# Fitting a helical minibinder to endoribonuclease YbeY

The surface this binder covers is a stretch of β-sheet, with a helix along one side and loops at its edges. It belongs to endoribonuclease YbeY from Planctomycetota, and the binder is a 75-residue helical protein.

The target sequence: MVTVSTAQDALRVNRRRLGDLVRFVARCEGAELAAVDLAVVDESAMAELNRRYLGHSGTTDVISFDLSDASQRGIAAQVVVCGDVAARQGPLHGLTPAEELMLYVVHGLLHLMGYDDQSVRGASRMRARQDEILAAFVAKPRTQGGRGAGKAVKKSPASTGKRKGRHADA

The starting binder: DEVEKMVKEIKKALKELQEEVEKGDSEGIEKKIGEIQELIEELKKSGNSEEAKQYLPMFTVRLDVGMIMAAKQNQ

The two are predicted to dock like this:
């Protein structure tokens, strides 16, 4: 259902945690996942994909491909995120490279789930939701504390920086 | 139908390619890439159907991503 792979040296990737993030976003949005593949790539790979499929020069932070079809329920997609961009941009935004990469994943999934960042209001909604989801995910302990029921107590941590969706996502 | 079967076969082969890349099996990777390319070409020959038009760009993307991942694995 969710597959994560990496081919880059810019940051250490926790594949299990990224898979958990994809499923967490789906739960937050009430979306069903059929098959989501997440690839963490380097800058040259992303630039090649960006040129080939979007006709743009240079690299970018995330590309999402909608692979959904009528024969199955739920989202099918390929999400591609750039490790080099996350490593450079995260610290500039007050985030670790891993947190910045997670923002790219959330952003790509929200697009697939119908969010729009073309209008000022849509971009503001999308950014607010991205920050809310990531803050809730990062606040979760990696081992769930003491409840036994699988429920997480979500606090409103103060921690995620916001700069995505205002202008270039590259 | 025939297009639906081709689509399911390509989806399965793409998943298997990713597994071969994770194992680092160069012969398995090359063989699976070749299989997927042939299946995509076969699907292109039926490209006037609505299903084929829907899937061809998506499968091309997934193969390209898989090939990029495979190339990085061999560095």
């Amino acid at each position: 259902m969710v597959t994560v792979s990496t081919a880059q040296d810019a940051l250490r990737v926790n594949r299990r945690r990224l898979g958990d993030l994809v499923r967490f976003v789906a739960r937050c949005e009430g979306a069903e996942l059929a098959a989501v593949d997440l690839a963490v790539v380097d800058e040259s790979a992303m630039a090649e994909l960006n040129r080939r499929y979007l006709g743009h020069s240079g690299t970018t932070d995330v590309i999402s491909f909608d692979l959904s079809d009528a024969s199955q329920r739920g989202i099918a997609a390929q999400v591609v995120v750039c490790g080099d961009v996350a490593a450079r941009q995260g610290p500039l935004h007050g985030l670790t490279p891993a947190e910045e990469l997670m923002l790219y994943v959330v952003h790509g999934l929200l697009h697939l789930m119908g969010y729009d960042d073309q209008s000022v209001r849509g971009a503001s909604r999308m950014r607010a939701r991205q920050d809310e989801i990531l803050a809730a995910f990062v606040a979760k302990p990696r081992t769930q504390g003491g409840r036994g029921a699988g429920k997480a107590v979500k606090k409103s941590p103060a921690s995620t920086g916001k700069r995505k969706g205002r202008h270039a996502d590259a | 139908d025939e297009v639906e079967k081709m689509v399911k076969e390509i989806k399965k082969a793409l998943k298997e390619l990713q597994e071969e890349v994770e194992k680092g099996d160069s012969e398995g990777i090359e063989k699976k890439i070749g299989e997927i390319q042939e299946l995509i070409e076969e699907l292109k020959k039926s490209g006037n159907s609505e299903e084929a038009k829907q899937y061809l760009p998506m499968f091309t993307v997934r193969l390209d991503v898989g090939m990029i991942m495979a190339a990085k694995q061999n560095q």

All structures and binding effects here are computed, not measured, and may be mistaken. Each mutant carries replacements in the binder and is compared with the template, the best design so far.

## 1. Val61→Gly

We begin in the binder's third helix, where Val61 rests against the target's Tyr53 and Phe65. Replacing it with glycine is predicted to destabilize the complex. No reliable pose emerges, but glycine probably leaves those rings uncovered and loosens the helix.

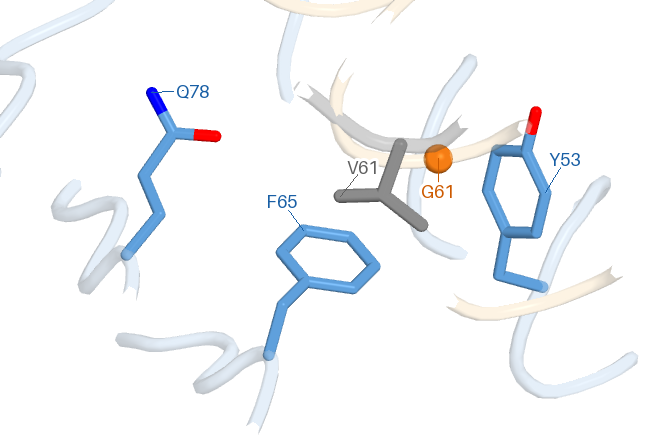
Val61→Gly near the target's Tyr53, Phe65 and Gln78, with the old side chain gray, the new one orange and target residues blue. In every panel, a dashed line is a polar contact in that particular model; the text follows the consensus of the predictions, so the two can differ.

## 2. Lys11→Asp, Arg62→Leu, Lys72→Leu

Lys11, in the first helix, pairs with the target's Asp69. Arg62 lies against target Leu67, while Lys72 touches target Ala7 and pairs with Asp42. This mutant scores far below the template, and its placement is uncertain. Removing three positive charges and facing Asp69 with another acid could be costly, though we cannot separate the effects.

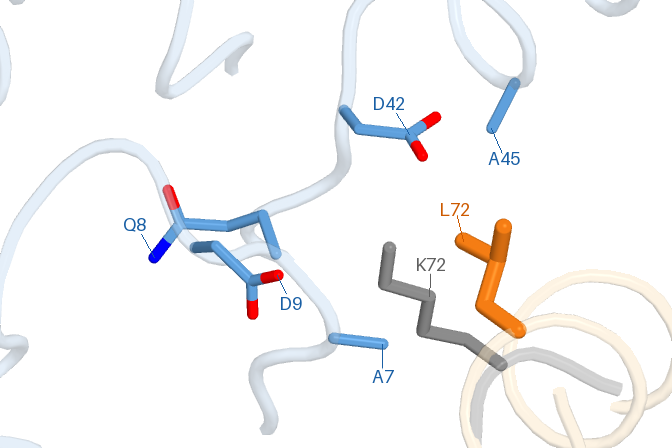
Lys72→Leu beside the target's Ala7, Gln8, Asp9, Asp42 and Ala45.

## 3. Lys11→Arg, Val61→Glu, Val65→Leu

Here we alter the partner of the target's Asp69, the valine on its aromatic pair, and Val65, which touches target Leu49 and Gln78. Predicted binding diminishes sharply, leaving no trustworthy pose. Burying glutamate against aromatic rings is a plausible cause, although any of the three replacements may contribute.

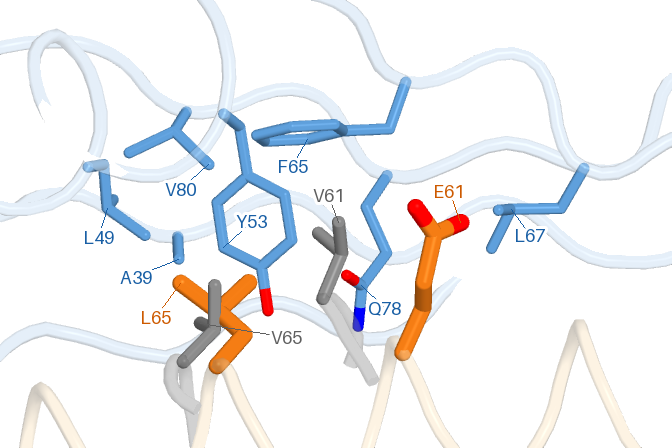
Val65→Leu and Val61→Glu among the target's Leu49, Tyr53, Phe65, Leu67, Gln78 and Val80.

## 4. Met69→Glu

Met69 stretches over the target's strand residues Ser5, Thr6, Ala7 and Ala39. With glutamate there, the design scores below the template and cannot be placed with confidence. These small residues offer no positive charge to compensate a buried acid, which may explain the loss.

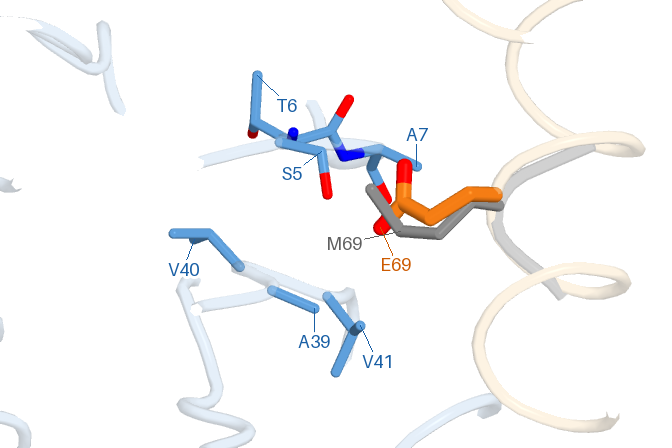
Met69→Glu, laid onto the earlier design's pose, over the target's Ser5, Thr6, Ala7 and Ala39.

## 5. Asp64→Phe

Asp64 forms a salt bridge with the target's Arg52 and both touches and hydrogen-bonds to its Tyr53. The replacement is predicted to diminish binding. The pose is unresolved, but a phenyl ring can supply neither polar interaction, so the charge probably matters.

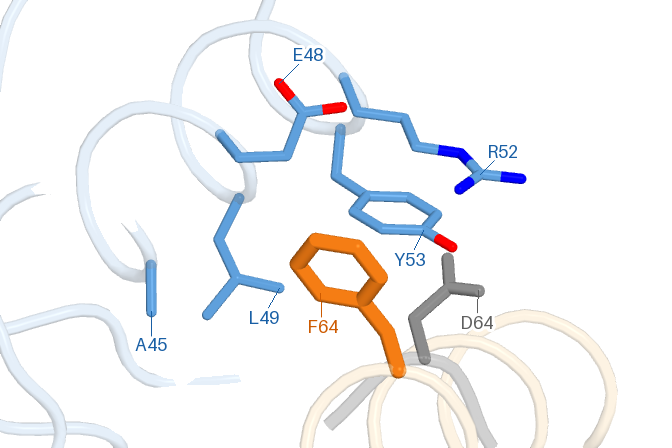
Asp64→Phe beside the target's Glu48, Leu49, Arg52 and Tyr53.

## 6. Lys72→Tyr

Near the end of the third helix, Lys72 touches the target's Ala7 and pairs with its Asp42. Tyrosine is predicted to stabilize the complex greatly, and this mutant becomes the template.

The ring lies along target Ala7, Gln8 and Asp9, with a hydrogen bond to Asp9. Elsewhere, binder Thr60 and the backbone of Val61 gain hydrogen bonds to target Tyr53, while binder Val65 leaves Leu49. Covering the loop seems worth more than an exposed salt bridge.

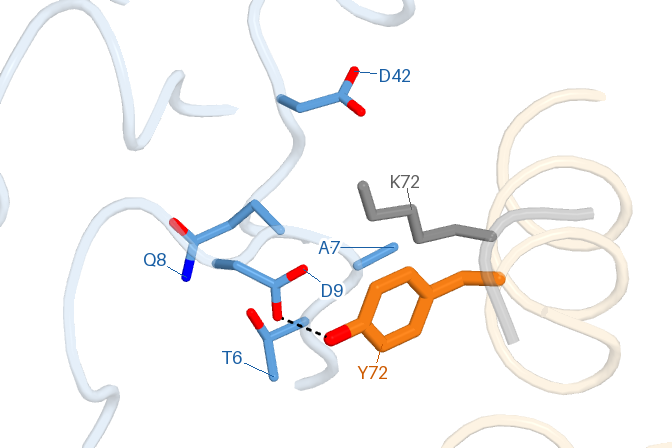
Lys72→Tyr beside the target's Ala7, Gln8, Asp9 and Asp42.

## 7. Val65→Tyr

In this template, Val65 sits against the target's Gln78. Tyrosine here scores far below valine and yields no dependable pose. The ring may be too bulky for the space between helix and sheet.

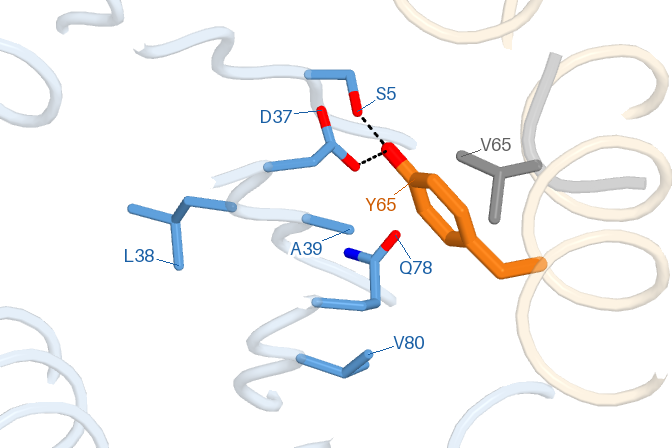
Val65→Tyr over the target's Asp37, Ala39, Gln78 and Val80.

## 8. Val65→Leu

What about leucine for the same valine, facing the target's Gln78? Predicted binding is essentially unchanged, so we keep valine. Leucine touches target Val80 as well as Gln78, and binder Arg62 pairs with target Asp37, without net benefit. This tolerance hints that the other replacements caused the loss in mutant 3, though the template has since changed.

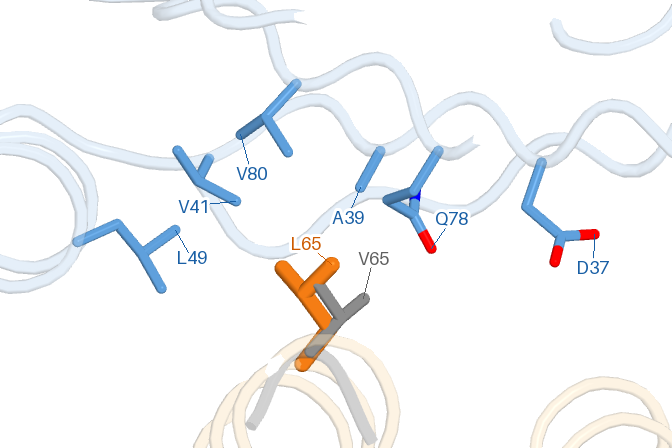
Val65→Leu near the target's Ala39, Leu49, Gln78 and Val80.

## 9. Val65→Thr

Threonine keeps the shape of the valine on the target's Gln78 but trades a methyl for a hydroxyl. It is predicted to destabilize the complex severely. Without a reliable pose we can only infer that the hydroxyl is poorly satisfied here, and that the site prefers a modest, nonpolar side chain.

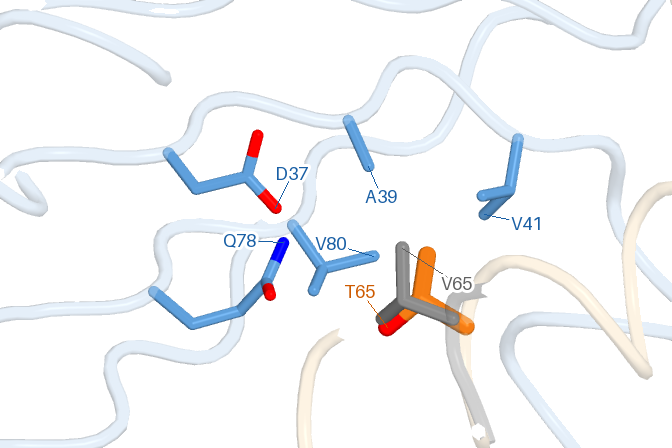
Val65→Thr over the target's Asp37, Ala39, Gln78 and Val80.

## 10. Tyr72→His

Tyr72 covers the target's Ala7, Gln8 and Asp9 and hydrogen-bonds to the last. Histidine scores about level with it, and tyrosine stays. The smaller ring retains Ala7 and Gln8 but loses Asp9, suggesting that covering the start of this loop matters more than the hydrogen bond.

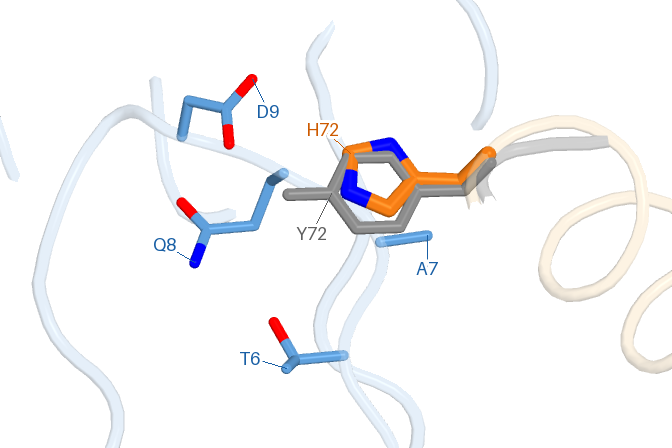
Tyr72→His beside the target's Thr6, Ala7, Gln8 and Asp9.

## 11. Pro57→Lys

Pro57, early in the third helix, only grazes the target's Tyr53. Lysine is predicted to boost binding, and we carry it forward.

It touches the target's last residue, Ala170, and hydrogen-bonds to its backbone, while binder Thr60 and Val61 lose their hydrogen bonds to Tyr53. That tail is probably mobile, so I would treat the new contact cautiously. Removing proline may also steady the helix.

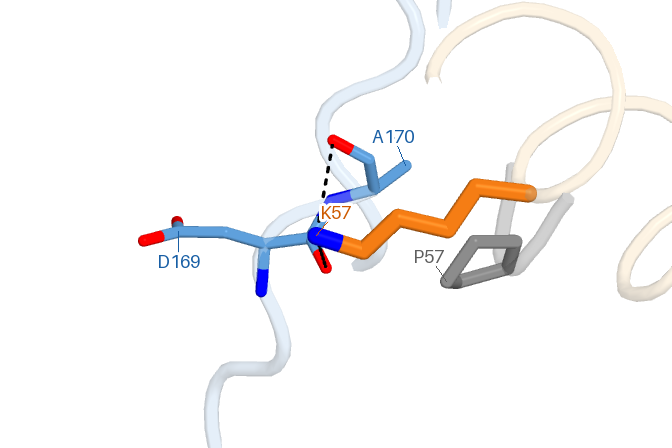
Pro57→Lys near the target's Asp169 and Ala170.

## 12. Tyr55→Phe, Arg62→Lys, Tyr72→Gly

Tyr55 now brushes the target's Asp69 and Ser71. Arg62 touches target Leu67 and hydrogen-bonds to Gln78 and the Ala77 backbone, and Tyr72 covers the target's Ala7 to Asp9. Together, the replacements score far below the template.

Phe55 still brushes Asp69. Lys62 keeps Leu67 and trades the hydrogen bonds for a salt bridge with target Asp37, but Gly72 makes no lasting contact. Losing that ring is a likely cause, though it is not isolated here.

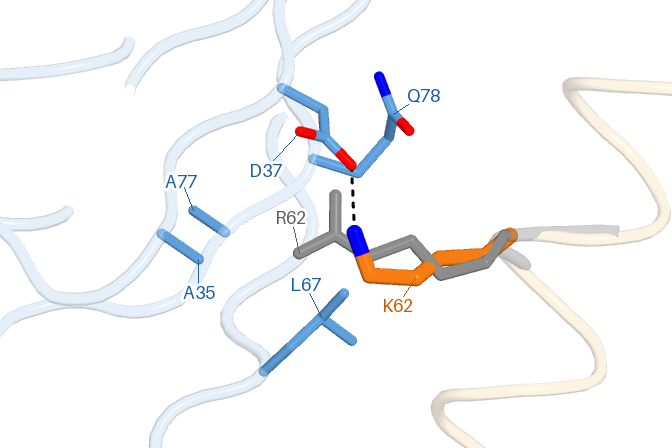
Arg62→Lys near the target's Asp37, Leu67, Ala77 and Gln78.

## 13. Tyr55→Phe, Lys57→Leu, Ile68→Leu

Tyr55 lies lightly on the target's Asp69 and Ser71, Lys57 reaches its Ala170, and Ile68 rests on its helix at Ala45 and Leu49. The combination is predicted to diminish binding greatly.

Leu68 keeps both partners and adds target Glu48, Phe55 skims Asp69, and Leu57 only grazes target Tyr53. Binder Arg62 and Tyr72 lose their hydrogen bonds, although Arg62 gains a salt bridge with target Asp37. Tyr55→Phe appears in this mutant and the previous one, so it is a suspect, but an unproven one.

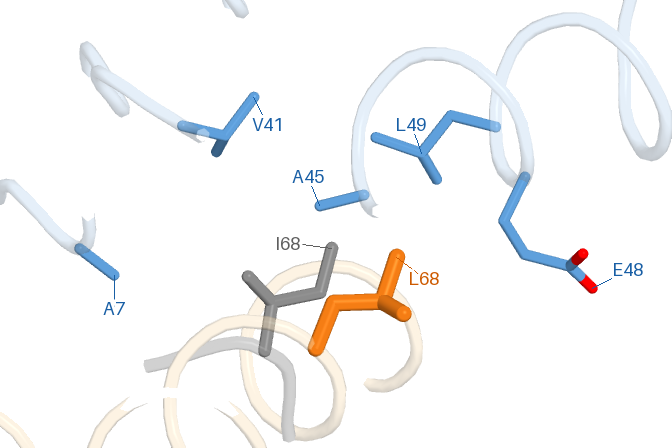
Ile68→Leu beside the target's Ala45, Glu48 and Leu49.

## 14. Gln54→Arg, Val61→Phe, Arg62→Leu

Gln54 scarcely reaches the target's Ser68. Val61 touches target Tyr53, Phe65 and Gln78, and Arg62 lies on Leu67 while hydrogen-bonding to Ala77 and Gln78. This mutant scores above the template and takes its place.

Phe61 keeps valine's partners and extends to target Leu49, Ile63 and Val80. Leu62 lies on Leu67 and Gln78, Arg54 hydrogen-bonds to the Ser68 backbone, and binder Lys57 settles on target Tyr53 and Phe65. Filling the hydrophobic hollow is an appealing explanation, but the three replacements share the credit.

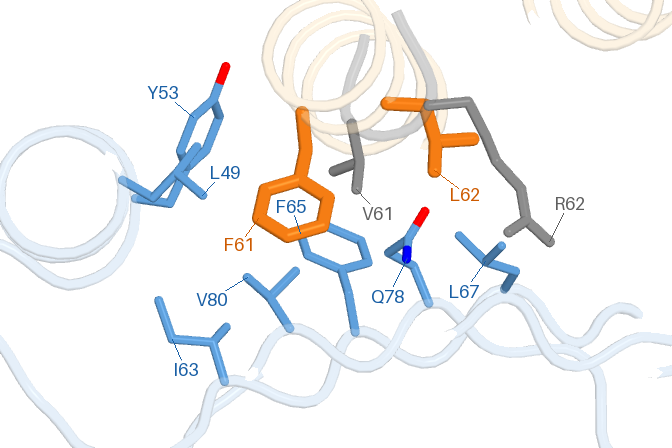
Val61→Phe and Arg62→Leu among the target's Leu49, Tyr53, Ile63, Phe65, Leu67, Gln78 and Val80.

## 15. Met58→Ala, Thr60→Ser, Leu62→His

Met58 covers the target's Phe65 and Leu67, Thr60 hydrogen-bonds to its Tyr53, and Leu62 touches its Leu67 and Gln78. Changing all three is predicted to destabilize the complex.

Ser60 keeps only the backbone hydrogen bond, and His62 gains hydrogen bonds to target Asp37 and Gln78. Both Ala58 and His62 lose Leu67, although binder Lys11 now reaches it. The new polar contacts apparently do not repay the lost nonpolar cover.

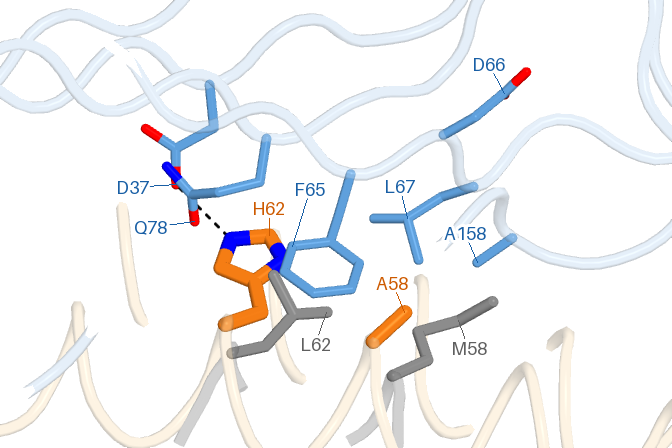
Leu62→His and Met58→Ala near the target's Asp37, Phe65, Leu67 and Gln78.

## 16. Tyr55→Leu

Tyr55 makes only a glancing contact with the target's Asp69. With leucine, predicted binding diminishes sharply, and the template stands.

Leu55 has no steady partner. Binder Lys11 loses its salt bridge with Asp69, while binder Lys8 and Glu22 gain contacts with target Ser71 and Thr3. Tyrosine's own contact hardly explains so large a loss; perhaps it helps position the first helix.

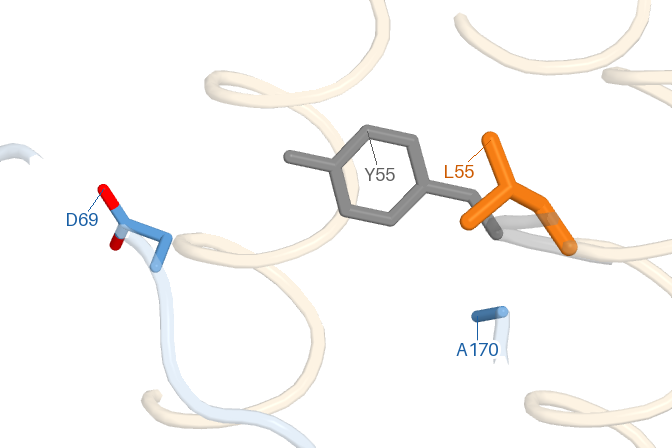
Tyr55→Leu near the target's Asp69 and Ala170.

## What this target wants from a binder

The best design is mutant 14, which scores far above the start and has a confidently modelled interface. It carries Gln54→Arg, Pro57→Lys, Val61→Phe, Arg62→Leu and Lys72→Tyr.

Its sequence: DEVEKMVKEIKKALKELQEEVEKGDSEGIEKKIGEIQELIEELKKSGNSEEAKRYLKMFTFLLDVGMIMAAYQNQ

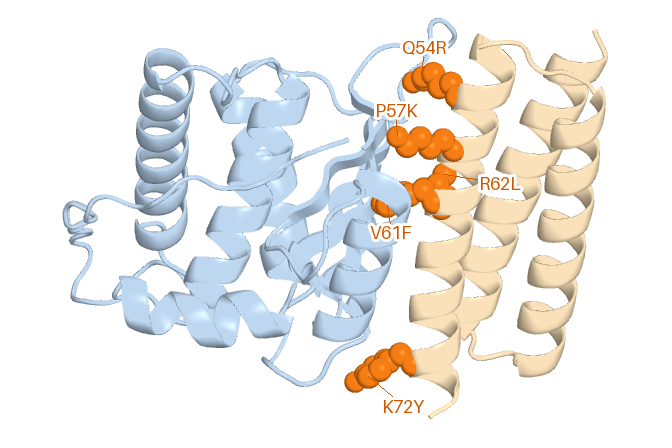
The final complex, with the target pale blue, the binder pale orange and side chains that differ from the start as orange spheres.

The predictions favor a helix with a nonpolar face against the sheet. Binder Phe61 fills the hollow around target Tyr53 and Phe65, flanked by Met58 and Leu62 on target Leu67, although these were tested only in combinations. Binder Ile68 covers target Ala45 and Leu49, Met69 covers the strand around target Ala7, and position 65 suits valine or leucine.

At the rim, they favor a ring at binder position 72, tyrosine or histidine, and lysine over proline at 57. They also support keeping binder Asp64 opposite target Arg52 and Tyr53, and Tyr55 with Lys11 near target Asp69.

The replacements to avoid, by these predictions, are glycine at binder position 61, an acid at 69 and probably at 61, tyrosine or threonine at 65, phenylalanine at 64, and leucine at 55.